# A minibinder on the sheet of acetolactate synthase

The surface this binder covered on acetolactate synthase from Aliishimia ponticola was a stretch of β-sheet and its neighboring loops, where aromatic side chains lay among charged and polar ones. The binder, 73 residues long, met it with three strands and part of a helix.

Target sequence: MDLPSGVSADLQEVLIDTVGSETWIRFRFIAPKIARDSDSAPDFAMLEPDFSHLCVNLAVPYLQNYELEPDKVVISMSDRAVKFGLSDPDATQYFEQFRVEKGDCIWEGF

Starting binder: MLTLEEVLEELKKEVRTKEEFTEFIEEKFEELKKSGINYTVKGFEFKDKPDSLYVQLFVKNENESMIFNLRLR

Backbone model:
């Protein structure tokens, strides 16, 4: 998927979990061009709109297609494949968390 | 450190890098297990910016799962 920042991201995996009484869905993406060591890597500020874009244009349609109604959506982006629960100190990694209400992505920034 | 809450408080105070996080979690969760407190790390994600480092840590025990958003740096 081509993003507002000009990078392309591919979906690595979708993880679905129950946390307390909430359903959380994690969409994990790979975008090689965000690698911090790259001469052409965007600043995080340029990448920030990509997360809302992915939530609205990929995550929400995914949820509708599979009839899923999560309380939270996490969008993660890495320059390389990193297994969930492992650390790669050389990887460039970001994530953002959203609350989902009636198909709307509400950013829970920090 | 014999409770999960105490481990998380120490993590926020002592850990500053992704490498330190991994070592800390392995050591402390083993320490909890030896004390009879079994939590499993299901996974984690980093938000690694030049001026800050956050981790979203996902853990479970036999009956429940929990997520913690923690600022390390």

Every structure and binding effect described here came from computation, and none was measured. Each design added changes to the working design, the best one up to that point.

## The central strands

The first design combined K18S, E45Q and Y54R, and was predicted to bind far worse. No reliable pose emerged. In the starting binder, Lys18 had hydrogen-bonded to the backbone of target Asp88 and Ala91, Glu45 had formed a salt bridge with target Arg28, and Tyr54 had rested on target Phe110. Shortening the lysine, neutralizing the glutamate or losing the ring could each have contributed.

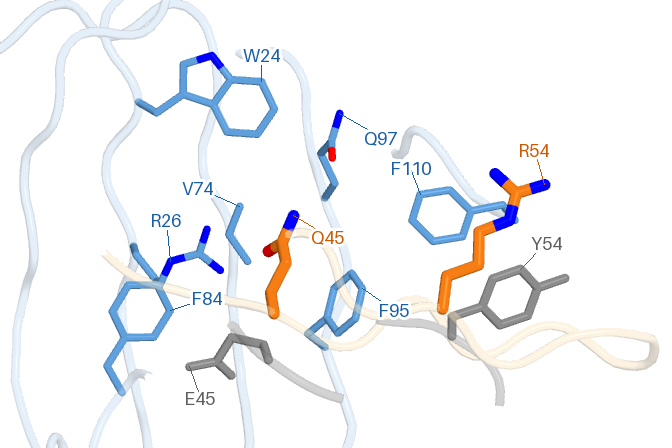
E45Q and Y54R overlaid on the earlier pose near target Arg26, Phe84 and Phe110, with old side chains gray, new ones orange and target residues blue. Here and below, any dashes link polar atoms that lie close in one sampled model; the text counts only contacts that most of the models share.

With F44Y, D48F and Q56E, computed binding fell steeply, again without a dependable pose. The binder's Phe44 had lain along the target's Gly85–Ser87 loop, Asp48 had paired with target Arg36, and Gln56 had hydrogen-bonded to target Arg26 and Gln97. Phenylalanine cannot form a salt bridge, and glutamate lacks glutamine's hydrogen-bond donor.

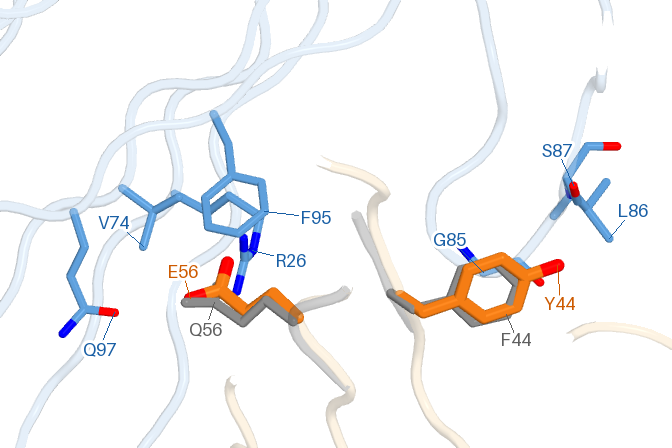
Q56E and F44Y overlaid on the earlier pose, beside target Arg26, Gln97 and Gly85–Ser87.

Next came K47S, D48N and N69L, which were predicted to bind better and entered the working design. Ser47 gave up lysine's salt bridge to target Glu96, but hydrogen-bonded to the backbone of target Phe95, while binder Lys49 took over Glu96. Asn48 lost the salt bridge to target Arg36 and kept its backbone pairing with Gln93. Leu69 traded a hydrogen bond to target Gln97 for contact with both Phe95 and Phe110, a natural setting for a nonpolar side chain. Binder Phe44 also gained a backbone bond to target Gly85. The credit belonged to the changes as a set.

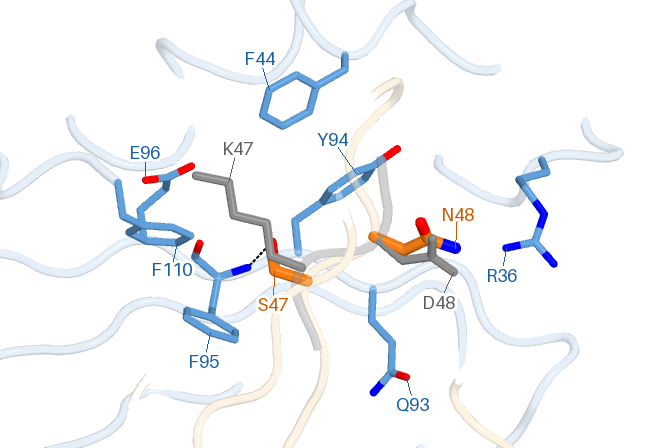
K47S and D48N among target Arg36, Gln93, Tyr94, Phe95 and Glu96.

F44L, E45R and N48D sent computed binding far down and left the pose uncertain. Binder Glu45 had been pairing with target Arg26 and Arg28, so an arginine there would probably be repelled. Leucine also removed the ring beside target Gly85 and Leu86. Asp48 was a less likely culprit, since the starting binder had docked with it.

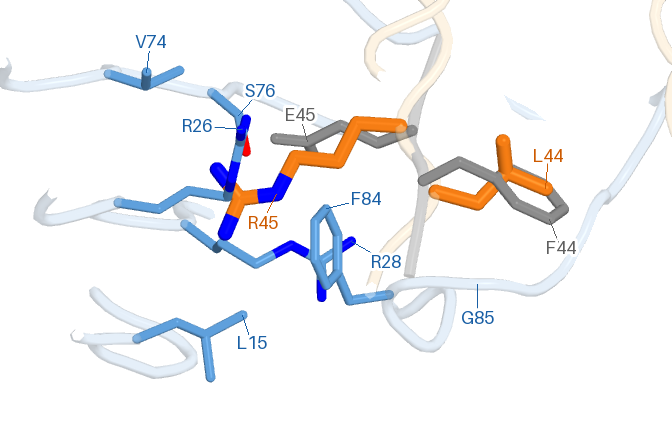
E45R and F44L overlaid on the earlier pose, near target Arg26, Arg28, Phe84 and Gly85.

## The edge near the target's Asp17

A design carrying K42I, F58I and M66K was predicted to bind better, and became the working design. The contacts offered little explanation. Ile42 lost lysine's salt bridge and only grazed target Asp17 and Phe84. Ile58 stayed against those two residues but no longer reached target Val19, which Lys66 brushed as lightly as methionine had. Isoleucine suits β-strands, so the gain may have come from steadying the binder's own sheet.

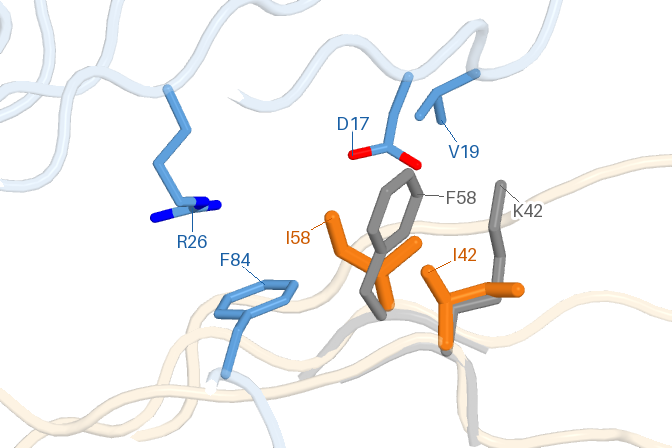
F58I and K42I beside target Asp17, Val19 and Phe84.

## Along the binder's first strand

Computed binding dropped sharply with F46D, S47A and P50F, and the binder had no trustworthy placement. Its Phe46 had leaned on target Ser87, and its Pro50 on the target's Phe44. Alanine removed the hydroxyl with which Ser47 had bonded to the backbone of target Phe95, while the other changes put a charge in place of a ring and a bulky residue in a loop.

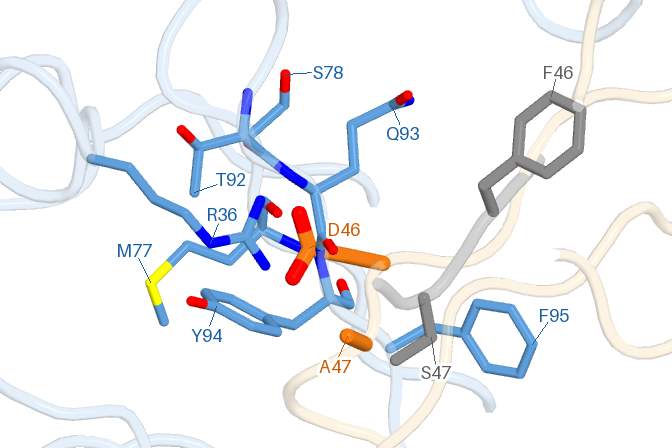
F46D and S47A overlaid on the earlier pose, near target Gln93, Tyr94 and Phe95.

The combination G43I, F44Y and L69M was predicted to bind much worse. Ile43 made fuller contact with target Phe84 and Gly85 than glycine had, and Met69 kept leucine's partners. Tyr44, however, lost the backbone bond to target Gly85 and only skimmed that loop, while binder Glu45 lost its hydrogen bond to target Ser76. Added bulk at neighboring positions may have eased the strand away, despite new polar contacts elsewhere.

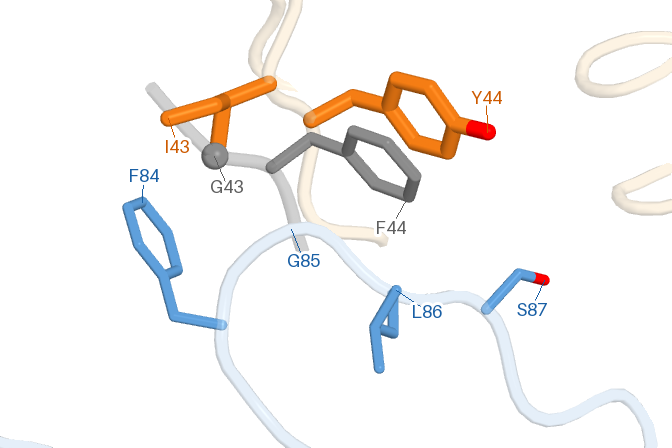
F44Y and G43I along target Phe84, Gly85, Leu86 and Ser87.

E19R, E45A and K49L together brought a large fall in computed binding, with no settled pose. Binder Glu19 had merely rested on target Pro89, but Glu45 and Lys49 had held salt bridges, the former to target Arg26 and Arg28 and the latter to Glu96. Neither alanine nor leucine could supply the matching charge.

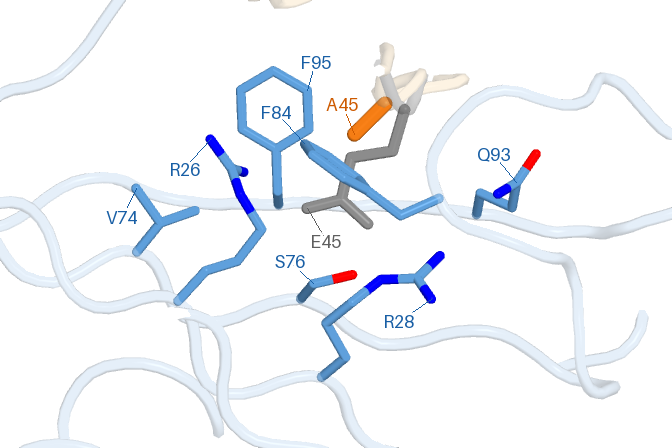
E45A overlaid on the earlier pose, facing target Arg26, Arg28 and Ser76.

The design with F46Y, S47N and P50S was also predicted to bind far worse. Asn47 preserved serine's contacts, but Tyr46 left target Ser87 and Ser50 lost proline's contact with the target's Phe44. The binder shifted, and its Lys18 lost hydrogen bonds to target Asp88, Ala91 and Gln93. Local changes had apparently disturbed the distant helix too.

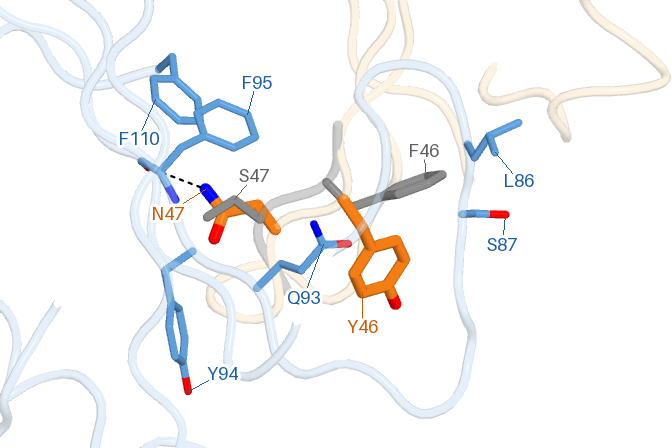
S47N and F46Y near target Ser87, Gln93, Tyr94 and Phe95.

Changing three consecutive residues, with F44L, E45A and F46Y, lowered computed binding greatly. No convincing pose remained. This stretch had lain along the target's Phe84–Ser87 loop and carried the acid that paired with its arginines, so both shape and charge matching may have suffered.

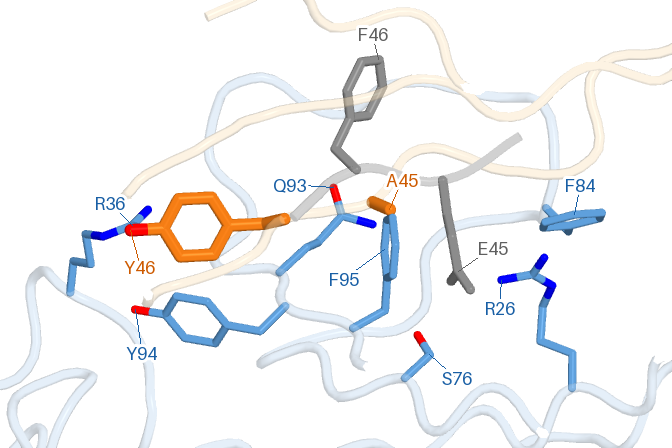
E45A and F46Y overlaid on the earlier pose, near target Arg26, Ser76, Phe84 and Gln93.

## Around the target's Arg36 and Phe110

I42K, N48E and I58L left computed binding about the same, and were not kept. Lys42 restored the salt bridge to target Asp17, Glu48 added one to target Arg36, and Leu58 matched isoleucine's contacts. Binder Lys18 lost its hydrogen bond to target Gln93. The new charge pairs brought no net benefit, perhaps because pairing charges means stripping water from them.

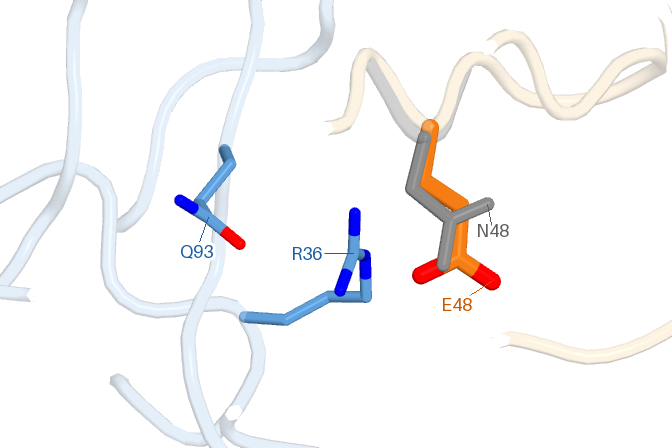
N48E beside target Arg36 and Gln93.

With Y54K, K66H and L69Y, the binder was predicted to bind worse. Lys54 still touched target Phe110 and hydrogen-bonded to its backbone, while His66 remained peripheral. Tyr69 gained a hydrogen bond to target Gln97 but left Phe95. Meanwhile, the first strand lost its bonds to target Gly85, Phe95 and Glu96, which may have outweighed the additions.

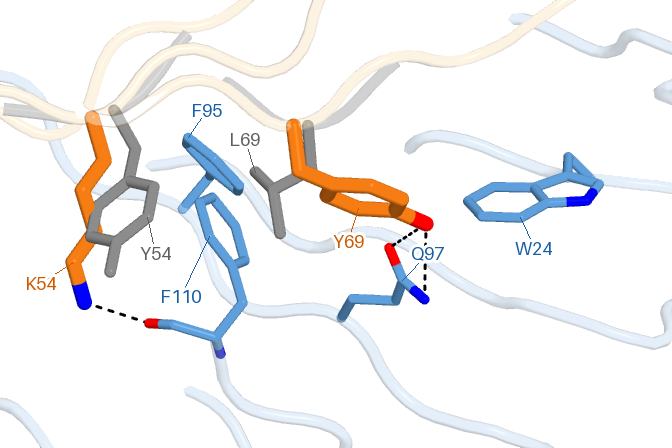
L69Y and Y54K among target Trp24, Phe95, Gln97 and Phe110.

Computed binding went down with F46Y, K49L and L69M. Here Tyr46 hydrogen-bonded to target Ser87, and Met69 stayed on target Phe95 and Phe110. Leu49 retained contact with the target's Phe44 and Tyr94 but lost Phe110 and the Glu96 salt bridge. Lysine seemed to do two jobs, lining the rings with its carbon chain and meeting the acid with its tip.

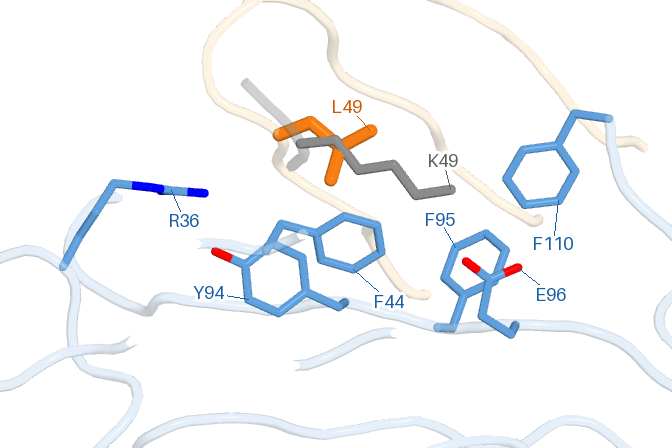
K49L among target Phe44, Tyr94, Glu96 and Phe110.

## The helix and the polar center

A design bearing K18E, Q56F and S65R was predicted to bind worse. Glu18 lost lysine's hydrogen bonds and hardly met the target's Asp88 loop, whose backbone carbonyls would suit a donor. Phe56 lay against target Trp24, Arg26 and Phe95, but gave up glutamine's hydrogen bonds. Arg65 exchanged contact with target Val19 for a salt bridge to Asp17, evidently too little to compensate.

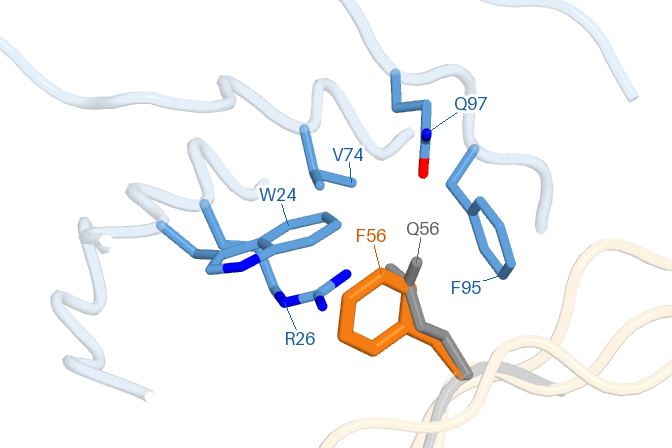
Q56F among target Trp24, Arg26, Phe95 and Gln97.

K18F, I42L and K49V drove computed binding far down. Phe18 sat against target Asp88 and Pro89, and its backbone bonded to Ser87, but lysine's side-chain hydrogen bonds were gone. Val49 lost target Glu96 and Phe110, while Leu42 stayed as marginal as isoleucine. Removing both lysines was the likeliest cause.

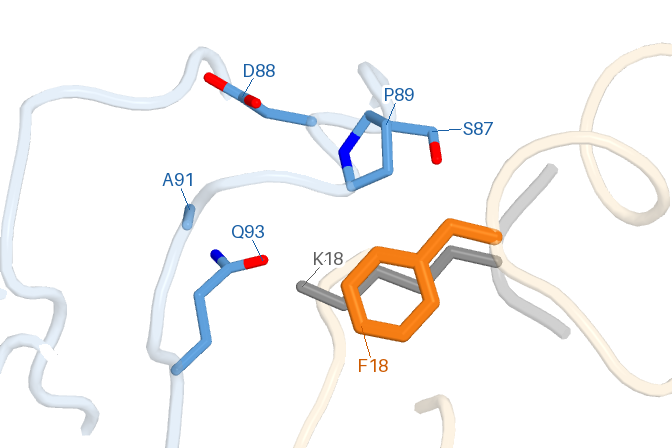
K18F beside target Ser87, Asp88, Pro89, Ala91 and Gln93.

F46K, N48T and Q56V were predicted to bind much worse, and yielded no credible pose. Valine could not reproduce the hydrogen bonds from binder Gln56 to target Arg26 and Gln97. The other changes put a charge where Phe46 had met target Ser87, and a branched side chain where Asn48 had met Arg36.

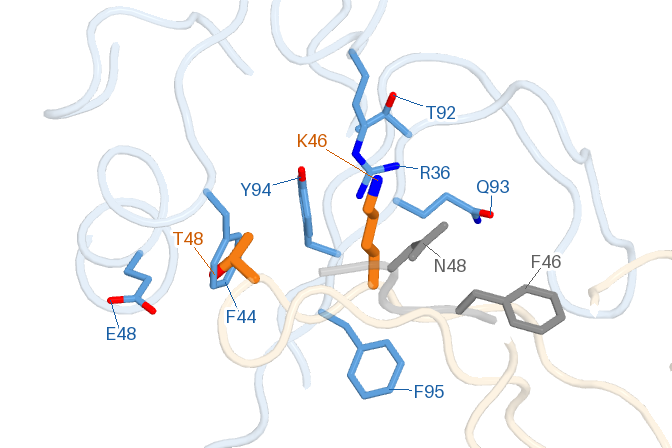
N48T and F46K overlaid on the earlier pose, near target Arg36, Gln93 and Tyr94.

## The interface as a whole

The best design carried K47S, D48N and N69L together with K42I, F58I and M66K. It was predicted to bind better than the starting binder, with a confidently modelled interface.

Final binder: MLTLEEVLEELKKEVRTKEEFTEFIEEKFEELKKSGINYTVIGFEFSNKPDSLYVQLIVKNENESKIFLLRLR

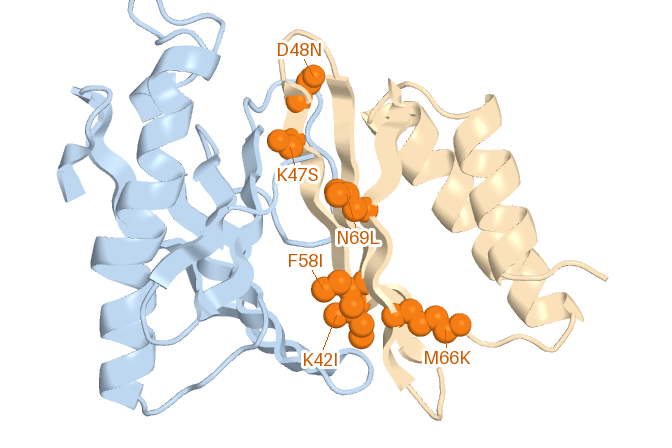
The final complex, with the target pale blue, the binder pale orange and side chains that differ from the start as orange spheres.

Because changes always came in groups, preferences at single positions remained inferences. The predictions favored a first strand held by backbone bonds to target Gly85 and Gln93, with phenylalanines at binder positions 44 and 46 and an acid at 45 facing the target's Arg26 and Arg28. They also favored serine at 47 against the backbone of target Phe95, and a long, positive side chain at 49 to reach Glu96.

Beyond that strand, the favored binder had Lys18 donating hydrogen bonds to the target's Asp88 loop, Gln56 linking target Arg26 and Gln97, and Tyr54 and Leu69 covering the aromatic patch around target Phe110. Positions 42, 48 and 58 allowed some variety, and salt bridges from 42 and 48 appeared optional.

The predictions argued against removing the charge at binder position 45, replacing the lysines at 18 and 49 with nonpolar residues, or crowding the target's Gly85 loop. New contacts were generally a poor trade when they came at the cost of those anchors.